# A nanobody interface with a bacterial SET domain-containing protein

The target is a SET domain-containing protein from bacteria, possibly a single domain of it: MKKANIQPFFIIRSSSHGLGVFAIKDIKKGHVLFKMTGLIKEAPTRTSVQVGKHKHIEDRLAGFVNHSCHPTARIAKRAKSLISLRDVHKGDEVTFNYNKNEDKLAAPFKCDCCNKTICGRRNRRRQ

The starting nanobody, numbered sequentially along its chain: EVQLVESGGGVVQPGGSLRLSCVASRIDFSSANMAWYRQTPGNQRDWLATIVFDDFTLYADSVKGRFTVSRDNAKNTVYLQMNSLRPEDTALYYCRDHPPSYWGQGTLVTVSS

Every structure and outcome here reflects a computed view of the interface, and none is a laboratory measurement.

## CDR2 and the target's nonpolar side chains

Step 1 introduces T50V/Y102F, and predicted binding is improved. In CDR2, Thr50 rests against target Phe64, whereas Val50 reaches both Phe64 and Leu19. Valine has a methyl where threonine has a hydroxyl, which plausibly suits these nonpolar neighbors. CDR3 position 102 makes no steady target contact as either residue, but the mutations arrive together, so neither can take sole credit. Both enter the parent sequence, the running best against which each new step is compared.

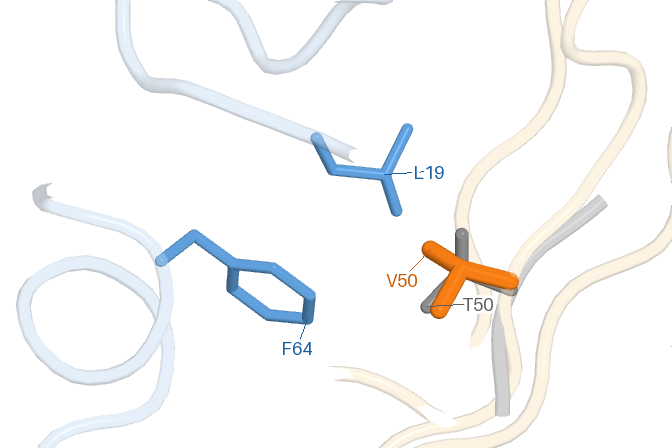
T50V beside target Leu19 and Phe64, with the old side chain in gray, the new one in orange and target residues in blue. Each close-up shows one of several predicted models, with close polar atoms joined by dashes; the text counts only contacts that most of the models share.

Step 2, F53I/F56E, is predicted to diminish binding sharply. In the parent's CDR2, Phe53 lies against target Glu58, and Phe56 against target Ala4, Ile6 and Arg60. The variant cannot be placed reliably on the target. Losing both rings, and bringing a charge close to Ala4 and Ile6, are likely costs that this step cannot separate.

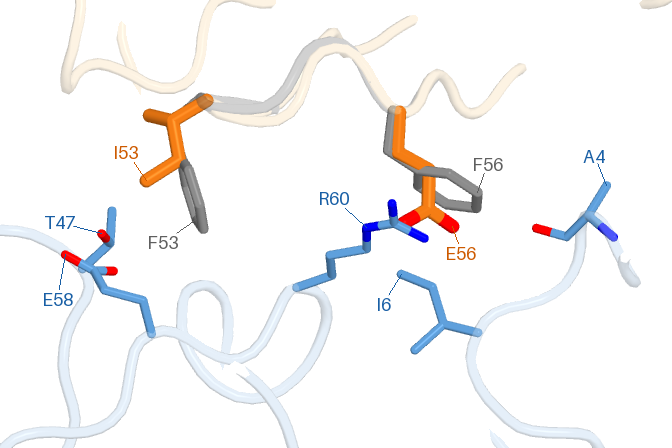
F53I/F56E overlaid on the parent's pose, with target Ala4, Ile6, Thr47, Glu58 and Arg60.

## The CDR3 prolines

With P100Y in step 3, predicted binding is reduced. Pro100 touches target His17. Tyr100 instead forms a backbone hydrogen bond to target Arg46, and binder Tyr37 gains a hydrogen bond to the backbone of target Gly18. However, binder Pro99 loses its own backbone bond to Arg46. Removing a rigid proline may let the loop rearrange at a cost that the new bonds do not repay.

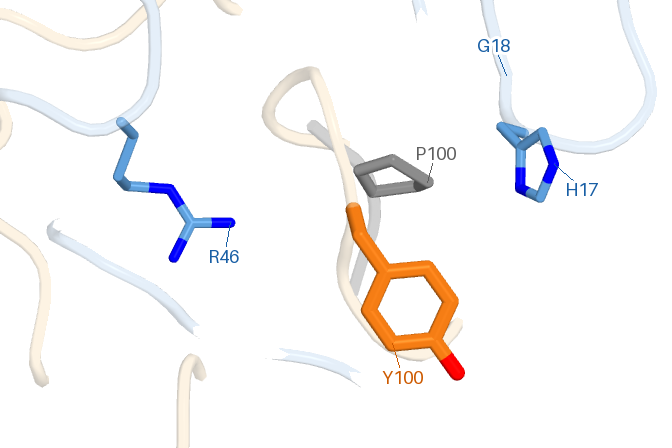
P100Y with target His17, Gly18 and Arg46.

Step 4 mutates the neighbor, P99Q, which is computed to be unfavorable. Pro99 both leans on target Arg46 and bonds to it through the backbone. Gln99 only grazes target His17, Arg46 and Phe109. Binder Ile27 picks up contact with Arg46, apparently too little to replace what CDR3 gives up.

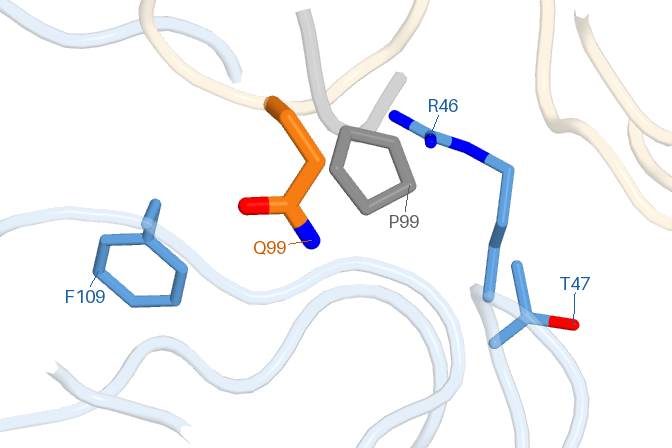
P99Q with target Arg46, Thr47 and Phe109.

In step 5, F56R/P99S is predicted to impair binding severely. It replaces the CDR2 ring that covers target Ala4, Ile6 and Arg60, along with the proline that holds target Arg46, and no dependable arrangement of the complex emerges. The new arginine could repel Arg60, and serine could loosen CDR3. Either or both may be responsible.

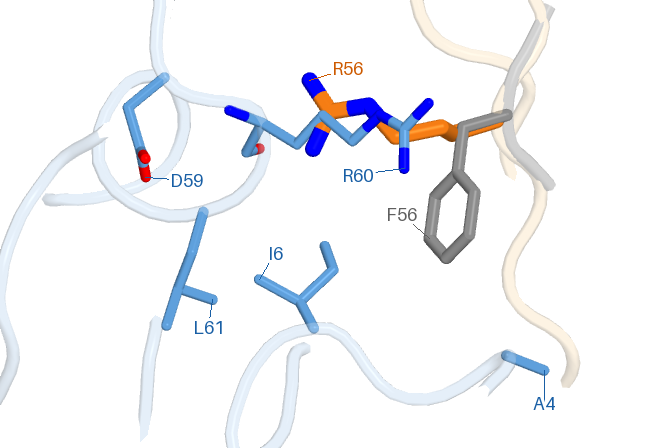
F56R overlaid on the parent's pose, near target Ala4, Ile6, Asp59, Arg60 and Leu61.

## Around target Leu19 and Phe64

Step 6 makes V50S, and predicted binding is greatly reduced. Val50 spans target Leu19 and Phe64, but with serine the nanobody's placement becomes uncertain. This single mutation shows that position 50 matters in its own right. Serine, threonine and valine grow progressively more nonpolar, and their designs fare better in that order, suggesting that this patch favors hydrocarbon over a hydroxyl.

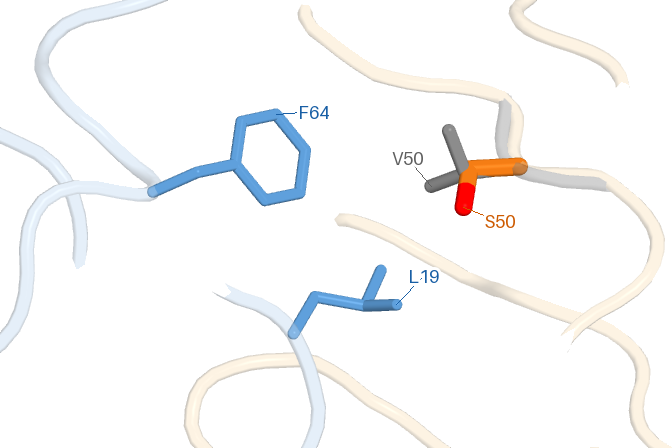
V50S overlaid on the parent's pose, beside target Leu19 and Phe64.

H98R, the CDR3 mutation of step 7, is predicted to diminish binding. Binder His98 sits against target Leu19 and Phe64 and hydrogen-bonds to the Leu19 backbone. Arginine stays on Phe64 but leaves Leu19, bonding instead to target Tyr98 and the backbones of target Gly63 and Val65. Binder Ile27 and Asn33 also gain contact with target Arg46 and Thr47, respectively. Extra hydrogen bonds need not help: the loss of Leu19, or the cost of partly burying a charge, may outweigh them.

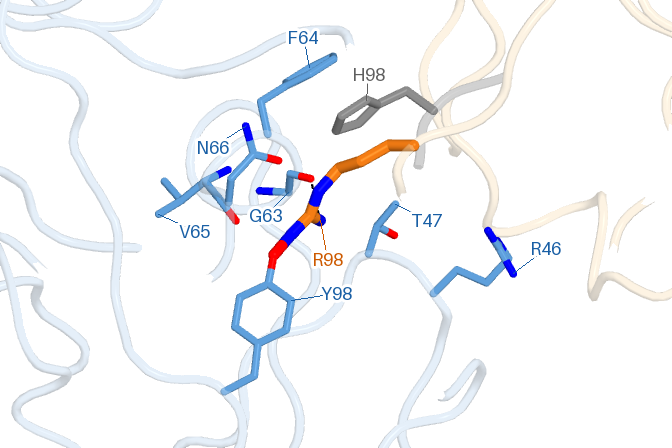
H98R among target Arg46, Thr47, Gly63, Phe64, Val65, Asn66 and Tyr98.

Step 8, D97N/H98N, is computed to be strongly unfavorable. In the parent, Asp97 forms a salt bridge with target Arg46 while His98 engages target Leu19 and Phe64. The variant has no trustworthy pose. Asparagine lacks both the charge of aspartate and the ring of histidine, so either replacement could weaken the hold of CDR3.

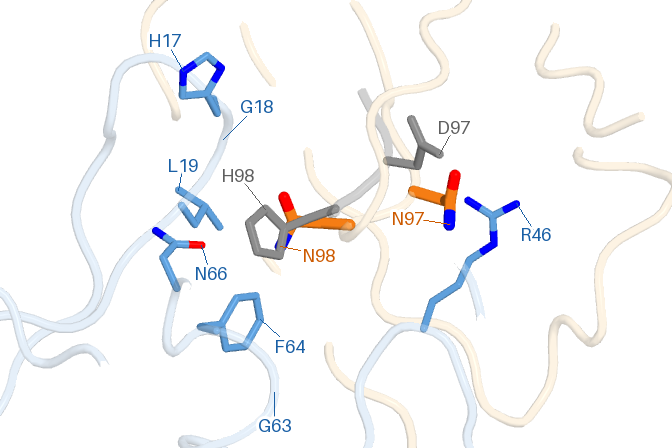
D97N/H98N with target residues including Leu19, Arg46 and Phe64.

## The CDR2 tip and target Glu58 to Phe64

Predicted binding is greatly reduced by F53N in step 9. The Phe53 ring lies along target Glu58, which the smaller Asn53 hardly reaches. A charged target residue does not necessarily call for a polar partner. Glutamate also has a hydrocarbon stem, and a broad ring probably covers it better than a short amide can.

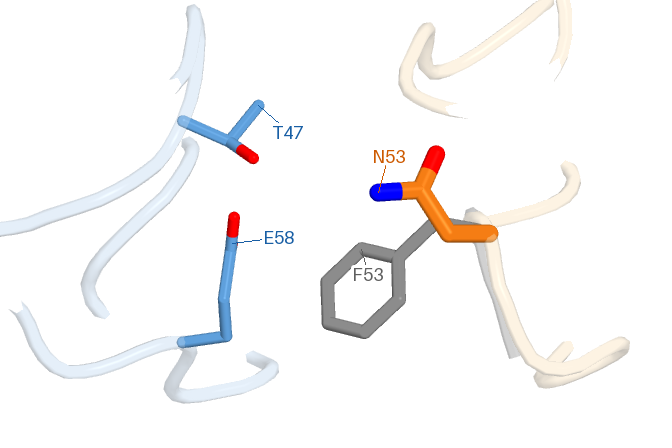
F53N beside target Thr47 and Glu58.

Step 10 brings D54F, which is predicted to impair binding. Asp54 nestles against target Arg60 and forms a salt bridge with it. Phe54 contacts target Glu58 instead, and binder Asn33 loses touch with target Phe64. The charge pair seems to be worth more here than added aromatic surface.

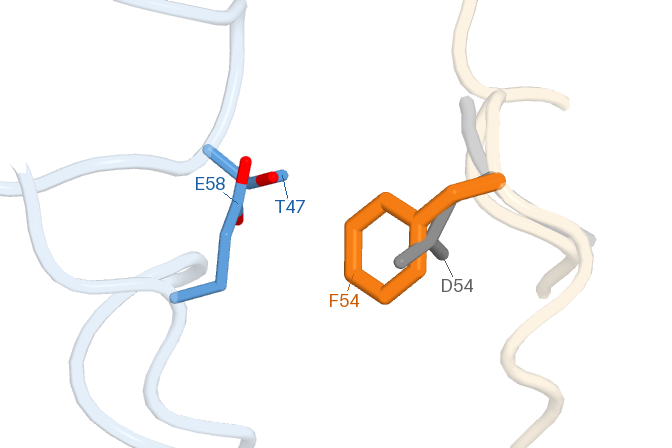
D54F with target Thr47 and Glu58, the parent nanobody overlaid on the variant's pose.

In step 11, V52A is predicted to boost binding substantially. Both valine and alanine touch target Phe64, and the gains appear elsewhere: binder Phe53 adds contacts with target Thr47 and Arg60, and binder Ile27 meets target Arg46. A reasonable inference is that the branched valine crowds the interface, while alanine lets the neighboring ring settle closer. V52A is carried forward in the parent sequence.

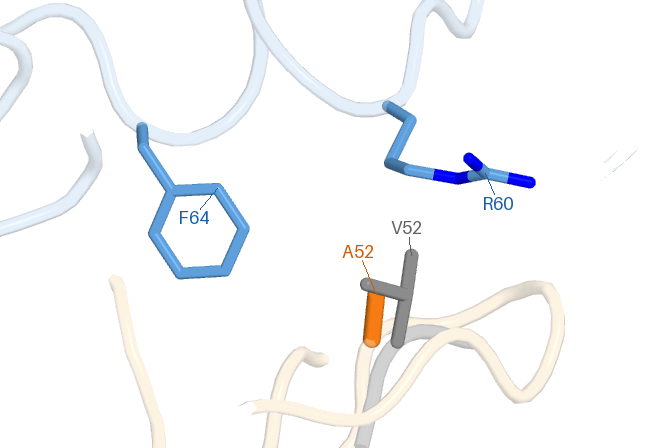
V52A beside target Arg60 and Phe64.

Step 12 applies F53S to this new parent and is computed to be highly unfavorable. Phe53 now stretches across target Thr47, Glu58, Asp59 and Arg60, whereas Ser53 makes no persistent contact. As with asparagine, a small polar side chain appears unable to stand in for the ring.

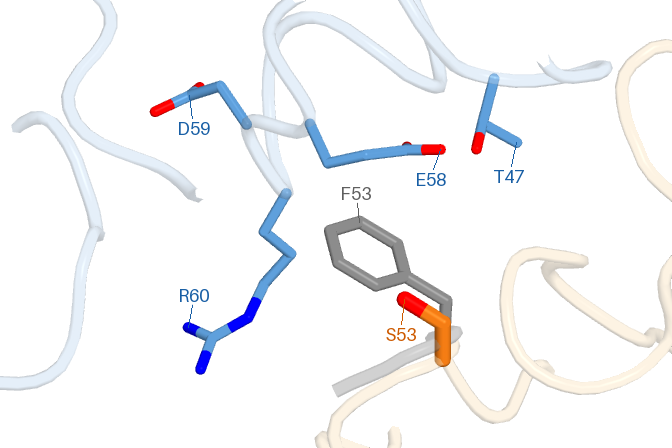
F53S with target Thr47, Glu58, Asp59 and Arg60.

## CDR1 and CDR3 around target Arg46

After P99Y in step 13, predicted binding is essentially unchanged. Tyr99 gives up proline's packing against target Arg46 and lies on target Tyr98 and Phe109, but it keeps the backbone hydrogen bond to Arg46. Glutamine lost that bond in an earlier parent, so the bond may matter more than proline itself. The parent sequence retains Pro99.

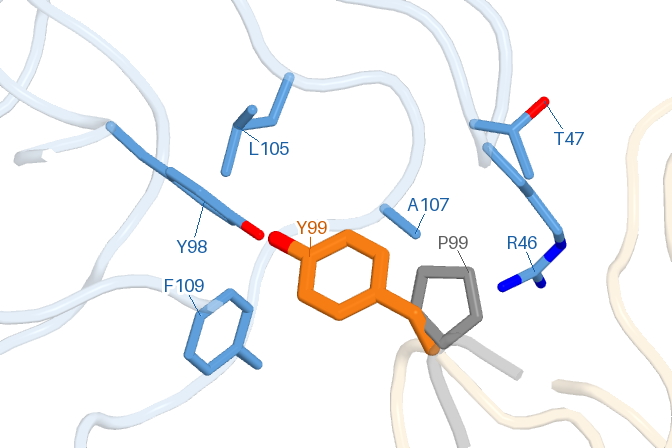
P99Y among target Arg46, Thr47, Tyr98, Leu105, Ala107 and Phe109.

Step 14, I27W in CDR1, is computed to be about neutral. Isoleucine and tryptophan both rest on target Arg46, although with tryptophan present, binder Pro99 no longer presses against that residue. The larger ring may simply trade one contact for another, and it is not kept.

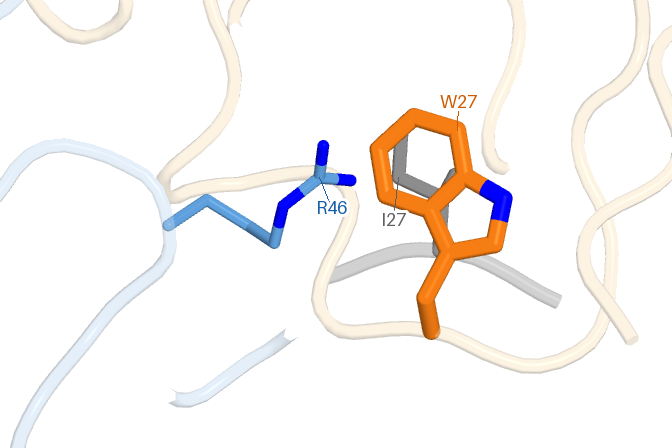
I27W beside target Arg46.

D28A in step 15 leaves predicted binding much the same. Both Asp28 and Ala28 only brush target Arg46, which suggests that an acidic side chain adds little merely by being near an arginine. Asp28 stays in the parent sequence.

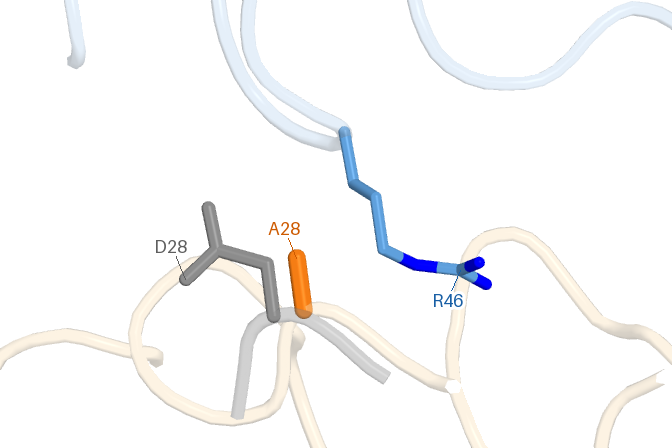
D28A beside target Arg46.

Step 16 combines CDR1 and CDR3 mutations, N33Y/H98R, and predicted binding is reduced. Asn33 touches target Phe64, and Tyr33 extends to target Leu19 as well. Arg98 exchanges histidine's contacts with those residues for hydrogen bonds to target Tyr98 and the backbones of target Arg46, Gly63 and Val65. Binder Pro99 gains contact with target His17 and Gly18 but loses its backbone bond to Arg46. In CDR2, Phe53 loses its packing against target Thr47, and Asp54 its packing against target Arg60. The result agrees with H98R alone, and it leaves the effect of N33Y unknown.

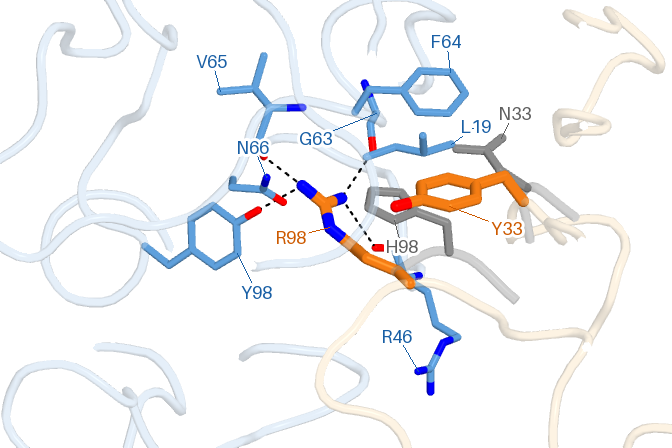
N33Y/H98R among target Leu19, Arg46, Gly63, Phe64, Val65, Asn66 and Tyr98.

In step 17, the CDR1 mutation S31G is predicted to diminish binding. Ser31 touches target Thr45 and makes a backbone hydrogen bond to target Thr47. Glycine preserves the bond but loses the Thr45 contact, and its flexibility may add a further cost. The parent sequence keeps Ser31.

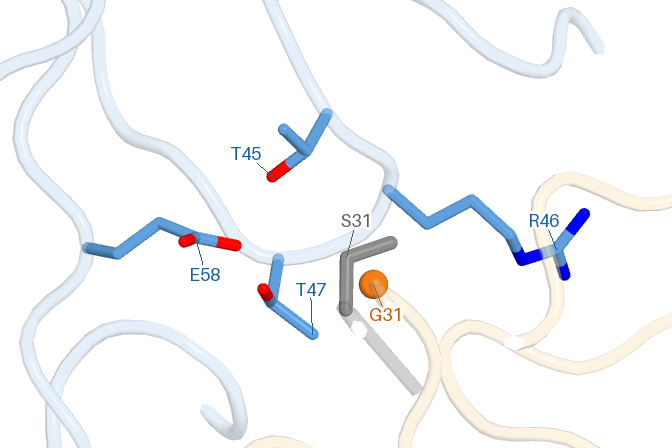
S31G with target Thr45, Arg46, Thr47 and Glu58.

## The whole interface

The best design overall carries T50V/V52A/Y102F. Its predicted binding is greatly improved over the start, and its interface is modelled with moderate confidence.

Its sequence is: EVQLVESGGGVVQPGGSLRLSCVASRIDFSSANMAWYRQTPGNQRDWLAVIAFDDFTLYADSVKGRFTVSRDNAKNTVYLQMNSLRPEDTALYYCRDHPPSFWGQGTLVTVSS

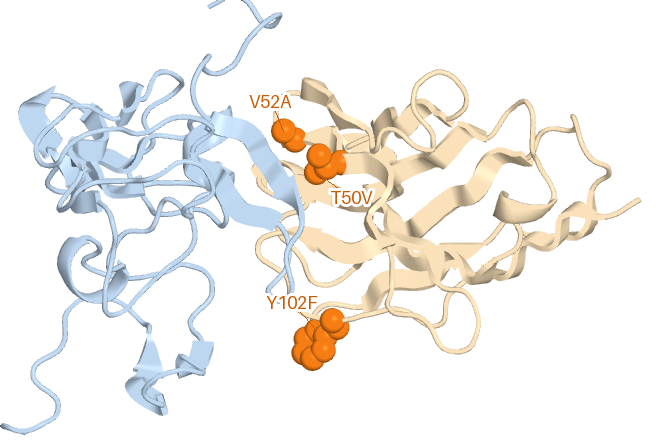
The final complex, with the target in pale blue, the nanobody in pale orange and side chains that differ from the start as orange spheres.

The predictions favor a binder that covers target Leu19 and Phe64 with side chains of carefully matched size: a nonpolar valine at position 50, a small alanine at 52, and histidine in preference to arginine at 98. Binder Asn33 and framework Trp47 also line this patch, though neither is tested alone.

Along target Glu58 to Arg60, they favor an aromatic ring at binder position 53 and an acidic Asp54 paired with Arg60. Binder Phe56, on target Ile6 and Arg60, and binder Asp97, paired with target Arg46, also look worth keeping, although the evidence for each comes only from double mutations.

Around target Thr45 to Thr47, they favor binder Ser31 and a CDR3 shape that preserves the backbone bond from position 99 to Arg46, with proline or tyrosine at 99 and proline at 100. Binder positions 27 and 28 tolerate the replacements tried. For predicted binding, the choices to avoid are small polar residues at 50 or 53, extra bulk at 52, arginine at 98, glycine at 31, and mutations that give up the charge pairs with the target's arginines.